# A minibinder against a Flavobacteriaceae STAS/SEC14 domain protein

The binder covers a mostly helical surface of its target, a STAS/SEC14 domain-containing protein from Flavobacteriaceae. Nonpolar and aromatic side chains lie exposed there among charged and polar ones. None of these binders has been made or assayed, and all structures and binding effects are predictions.

Target sequence: MPNKIEHTVYPEYIEITMYGTILPSVEKAEALQRWSKILDLCKKENRKKVLAVSHFEGVYQIDTSFNLVENAGKLGWDHSYKLALVVEDKERFLRLMFIETAMIQYGYEMKLFDKKRAAIKWLLE

Starting binder, 64 residues in three helices: DEELLKRIEALIKKILEEEKENNIDIQEMFEDPDMKELKKLMKKYIKKKRKERKKKKKKKKKKK

Folding the sequences together gives this model.
Amino acid sequence: MPNKIEHTVYPEYIEITMYGTILPSVEKAEALQRWSKILDLCKKENRKKVLAVSHFEGVYQIDTSFNLVENAGKLGWDHSYKLALVVEDKERFLRLMFIETAMIQYGYEMKLFDKKRAAIKWLLE
Amino acid sequence: DEELLKRIEALIKKILEEEKENNIDIQEMFEDPDMKELKKLMKKYIKKKRKERKKKKKKKKKKK
């Protein structure tokens, strides 16, 4: 099944929903390309508050997560963006805490959630 | 470096086993000592990797 991104624009934020499967051989390039597309959508719709809902299958290697965060600025993700990432799968949640931890250390505003309603509440605070 | 990563992976596996065996919501696990330790180790690992990347960039500049 090919990777897929859907979006809905709300008055105060943009909702991005992601589907796909992590392929180990290309996971770094895929992650960079996908988040580049997400950022392009945020710019097009003029929204800096981002609700990202992930339905991806599989887990990234830790090095992939670090690579993504280290390159966030190059993609155009600056410190004015606020990201709420929703992941229902328990293992993916735990492993994505690595991205949350890294994003915070790089000075970005990001938080991980397992429920969409909690994410929206935090995002709009 | 590699030992810290092994500790992180071991904690993730331990937490997942606890969740499966006890059917615990992950939100209820945030106060769990293993979850707190996991966050601490992830912080340490990322801080170390950032330091290494800074040294790499510095060496690249001096080489050029």

Each mutant is built on and compared with the working design, the best binder up to that point.

## Helices 1 and 3 around target F98

The binder bearing E9Y and Y45V is predicted to engage the target far less tightly than the starting design does. E9, in helix 1, forms a salt bridge with target R95, and Y45, in helix 3, rests on target I62 and F98. Tyrosine lacks the charge and valine offers less surface, so either substitution could be costly. The mutant has no reliable pose from which to read new contacts.

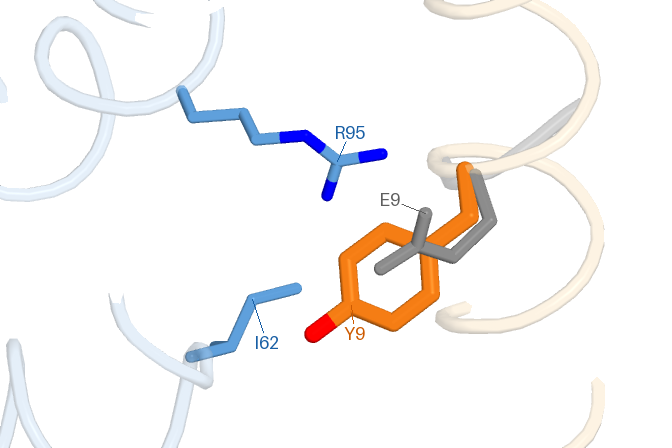
E9Y near target I62 and R95, with the mutant laid onto the earlier design's pose, the old side chain gray, the new one orange and target residues blue. Only one of the repeated predictions is pictured each time, with dashes for its possible hydrogen bonds; the text counts only contacts that most of the models share.

For I15W with I46Q, the predicted change in binding is a large decrease. I15, in helix 1, lies against target L94, while I46, in helix 3, sits among target F98, T101, A102 and Q105. Again the model cannot place the mutant with confidence. Tryptophan may be too bulky, or glutamine too polar for its largely hydrophobic surroundings.

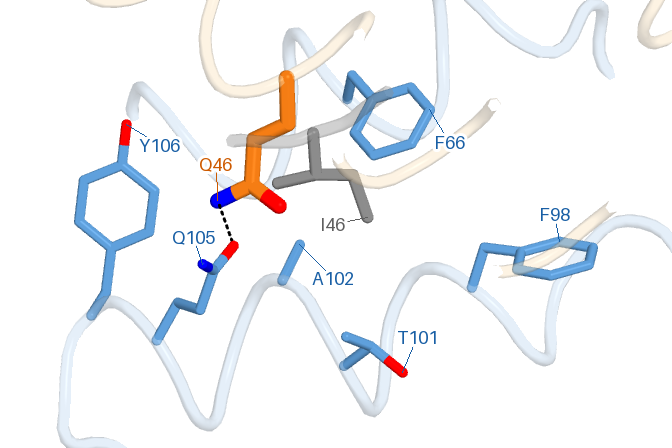
I46Q with target F66, F98, T101, A102, Q105 and Y106.

## The edge at target K90 and D114

The mutant with L16D and K47V is expected to associate about as readily as the working design, which is retained. In helix 1, L16 touches target K90, E91 and L94, whereas aspartate reaches only E91 and brings a like charge close to it. In helix 3, K47 grazes target Q105 and valine makes no lasting contact. The contacts do not explain why these losses cost so little.

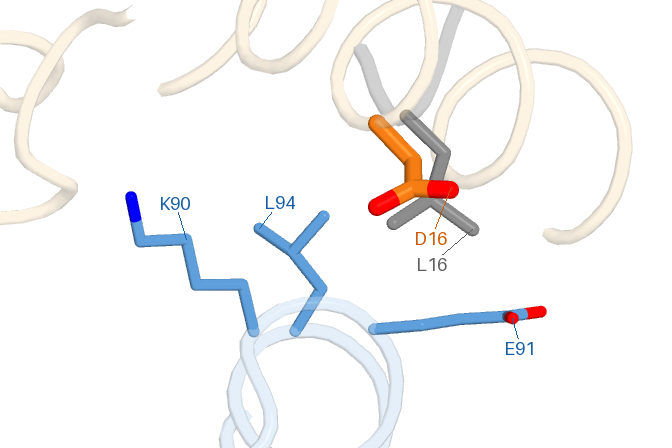
L16D with target K90, E91 and L94.

With E19K and Q27S, predicted recognition of the target is intact but no better, so neither is kept. E19, in helix 1, leans on target K90, and Q27, in helix 2, hydrogen-bonds to target D114. Both replacements only brush those partners. These polar contacts seem dispensable, perhaps because water can take their place.

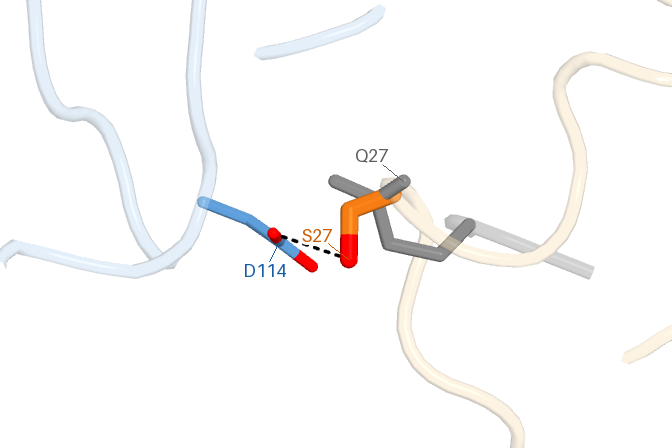
Q27S with target D114.

Once D1S, I12M and D25S are introduced, binding is expected to increase. Position 1 stays clear of the target. In helix 1, the longer methionine keeps the contact I12 has with target L94 and extends to R95. In the loop before helix 2, serine removes a negative charge near target D114 and lightly touches K90, while neighboring binder I24 gains a backbone hydrogen bond to K90. Added packing and reduced repulsion are both plausible causes. All three substitutions enter the working design.

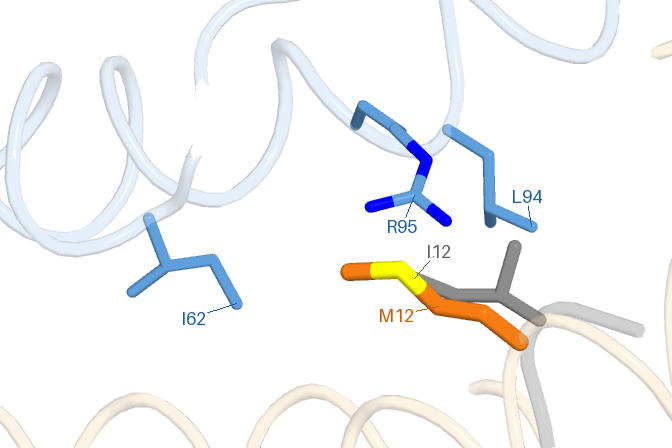
I12M with target I62, L94 and R95.

## Helix 3 over target F66, E70 and Q105

The binder bearing E9M and R50Y is predicted to engage the target less tightly than the working design does. E9 now only skims target I62, and methionine settles against target R95. R50, in helix 3, lies across target F66 and Y106 and hydrogen-bonds to the backbone of Q105. Tyrosine keeps the aromatic contacts but loses that bond, a possible reason for the decline.

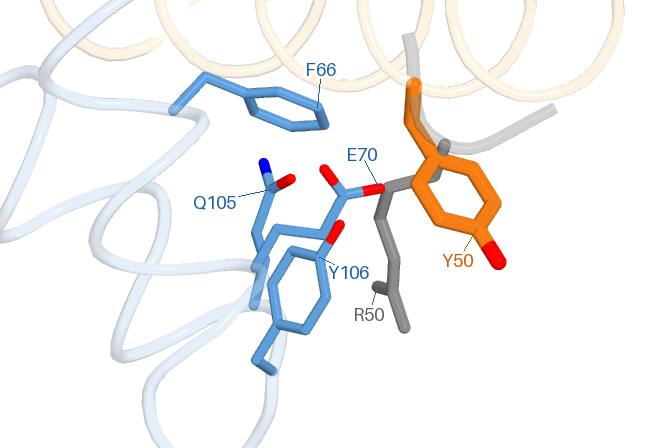
R50Y with target F66, E70, Q105 and Y106.

For R50A with R53M, the computed change in binding is a decrease. Alanine hardly reaches target F66 and Y106 and has no side-chain donor for the Q105 backbone. One turn along helix 3, R53 rests on target F66 and forms a salt bridge with E70, and methionine keeps only the F66 contact. The loss of either arginine's polar interaction could account for the result.

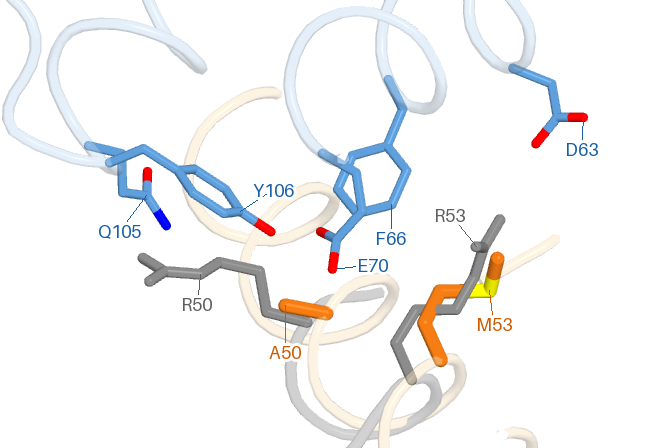
R50A and R53M with target D63, F66, E70, Q105 and Y106.

The mutant with M29H, F30V and R50E is predicted to associate far less readily than the working design. In helix 2, M29 touches target L94 and F30 touches target F93 and M97, but neither replacement holds a contact. Glutamate at 50 just grazes target Y106 and cannot donate a hydrogen bond to the Q105 backbone. With two parts of the interface disturbed, no single substitution can be blamed.

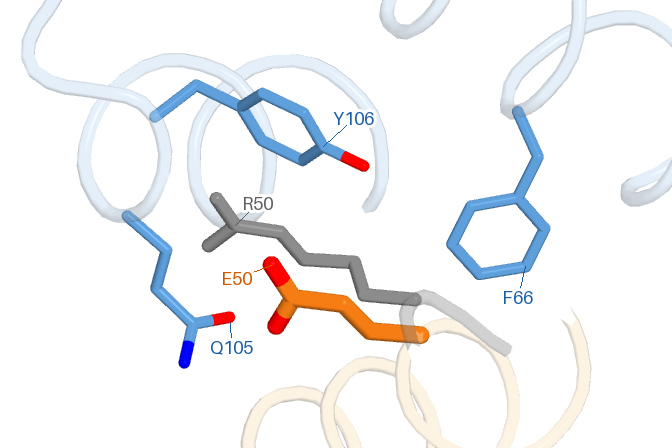
R50E with target F66, Q105 and Y106.

With K43L and R53K, both in helix 3, modelled recognition is about the same, and the working design stands. Leucine trades the backbone hydrogen bond between K43 and target Q105 for packing against T101 and Q105. Lysine at 53 leaves target F66 but preserves the E70 salt bridge, which suggests that charge matters more here than the aromatic contact.

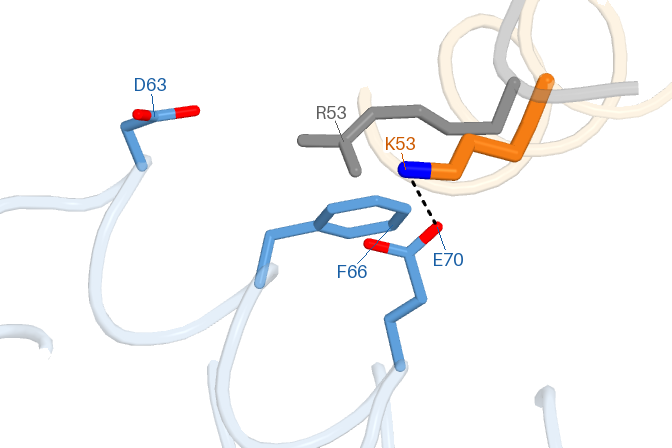
R53K with target D63, F66 and E70.

## The loop, helix 2 and their helix 3 counterparts

Once I24L and K47Y are introduced, binding is expected to increase, and both are carried forward. Loop position 24 keeps its backbone hydrogen bond to target K90, and tyrosine at 47 grazes target Q105 much as lysine does. The contacts do not explain the gain, which might come from the binder's own conformation.

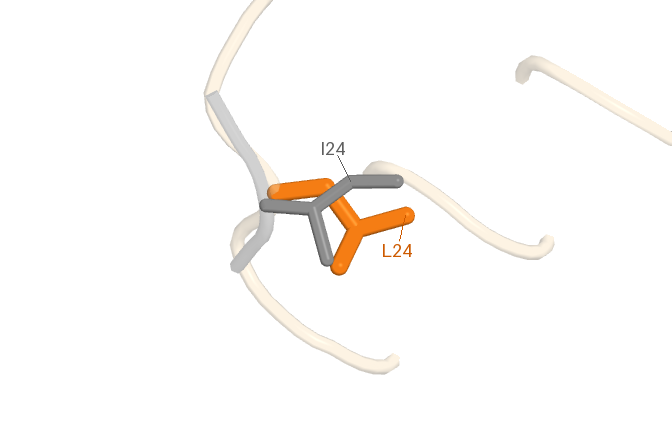
I24L, with no target residue close enough to be drawn.

The binder bearing I26V and K49W is predicted to engage the target far less tightly than the working design does. In helix 2, the smaller valine still meets target K90, F93 and D114. In helix 3, tryptophan keeps the contact K49 has with target F66 and adds E70, but removes a positive charge near that acid. Binder L5, F30 and L38 lose their contacts with target I62, M97 and L94, respectively, while others form, so the binder may sit differently.

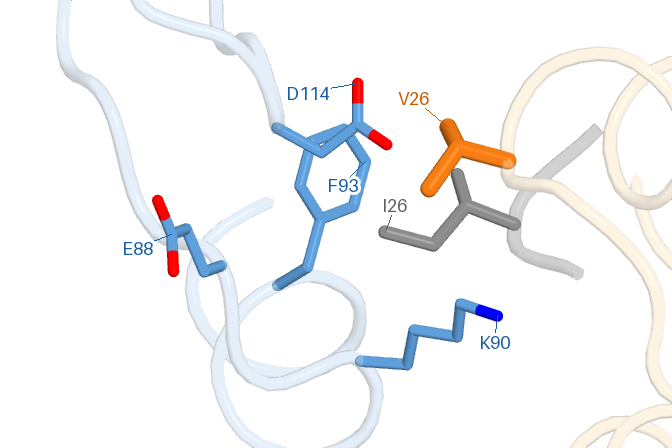
I26V with target E88, K90, F93 and D114.

For I26M with I46E, the predicted change in binding is a large decrease. Methionine retains the partners of I26, target K90, F93 and D114. Glutamate at 46 gives up target F98 and T101, keeps A102, touches F66 and hydrogen-bonds to Q105. That bond may not repay the cost of placing a charge among nonpolar side chains, although I26M could also contribute.

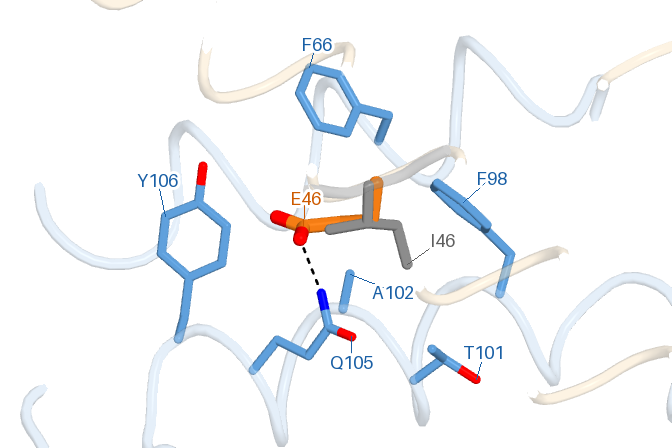
I46E with target F66, F98, T101, A102, Q105 and Y106.

The mutant with I46E and R50K is expected to associate far less readily than the working design. Here glutamate stays against target F98, T101 and A102 and adds F66, so a poor chemical match seems likelier than lost contact. Lysine at 50 keeps the positive charge, yet scarcely reaches target F66 and Y106 and misses the Q105 backbone.

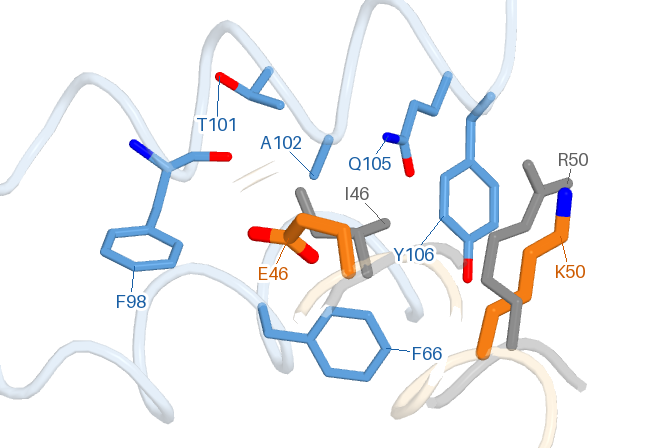
I46E and R50K with target F66, F98, T101, A102, Q105 and Y106.

With L24F and R50N, predicted recognition is much poorer. The loop's backbone bond to target K90 survives the larger side chain. Asparagine at 50 touches and hydrogen-bonds to target Y106 but loses F66 and the Q105 backbone. Like the other replacements for R50, it seems unable to supply both arginine's reach and its hydrogen bond, though L24F may share the cost.

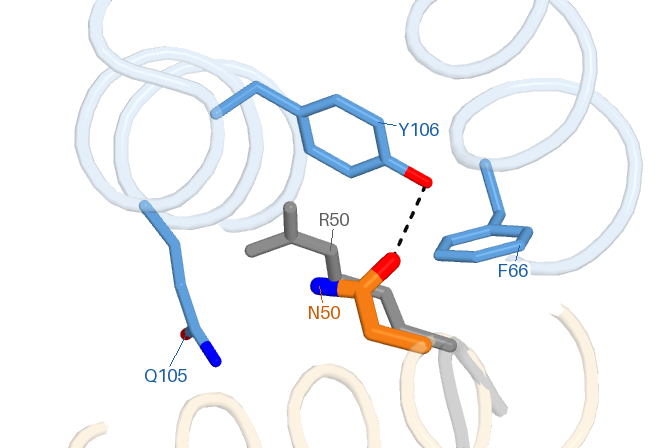
R50N with target F66, Q105 and Y106.

Once N23G and R53F are introduced, binding is expected to fall sharply. Glycine drops the faint contact N23 has with target K90 and may loosen the loop. Phenylalanine at 53 leaves target F66 and lies against E70 with no charge to pair with it. This fits the earlier pattern, in which the mutant with lysine holds level and the one with methionine does not.

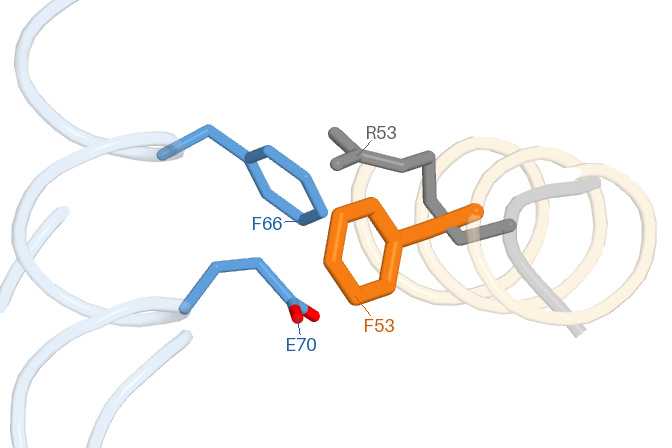
R53F with target F66 and E70.

The binder bearing F30V and D32M is predicted to engage the target more tightly than the working design does, and both substitutions are kept. Valine in helix 2 holds target F93 but lets go of M97, while binder M29 shifts from target K90 to L94. Loop position 32 has no lasting target contact before or after. The contacts offer no clear reason for the gain. F30V also occurs in the much poorer mutant with M29H and R50E, so valine appears acceptable in at least some settings.

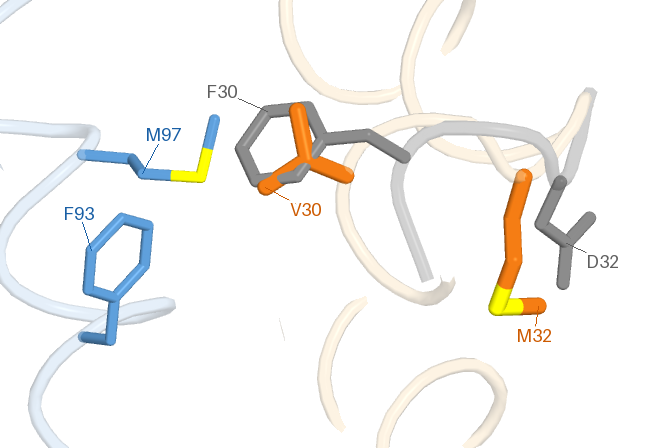
F30V and D32M with target F93 and M97.

## The resulting interface

The best design overall carries D1S, I12M, I24L, D25S, F30V, D32M and K47Y. It is predicted to bind far better than the starting design, and its interface is modelled with confidence.

Final binder: SEELLKRIEALMKKILEEEKENNLSIQEMVEMPDMKELKKLMKKYIYKKRKERKKKKKKKKKKK

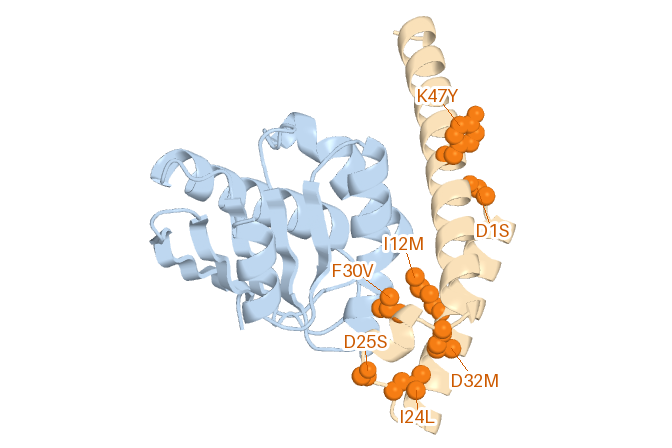
The whole final complex, with the target pale blue, the binder pale orange and side chains that differ from the start as orange spheres.

## What the target wants

Every mutant combines substitutions, so preferences at single positions are inferences. The predictions favor nonpolar coverage of target F93, L94, M97 and F98, supplied by binder M12, I15, I26, M29, V30, M35, M42, Y45 and I46. Position 46 appears to need a hydrophobic side chain, since every mutant with glutamine or glutamate there fares far worse. Isoleucine is also the safest choice at 26.

Along helix 3, the predictions favor arginine at 50, spanning target F66 and Y106 and bonding to the Q105 backbone, and arginine or lysine at 53 to pair with target E70. They also favor keeping K49 and E9, which form salt bridges with target D63 and R95 in the final model. Near target D114, a neutral residue at 25 looks suitable, while binder positions 16, 19, 27, 43 and 47 appear more tolerant. The changes to avoid are a polar residue at 46, any of the tested replacements for R50, and loss of the positive charge at 53.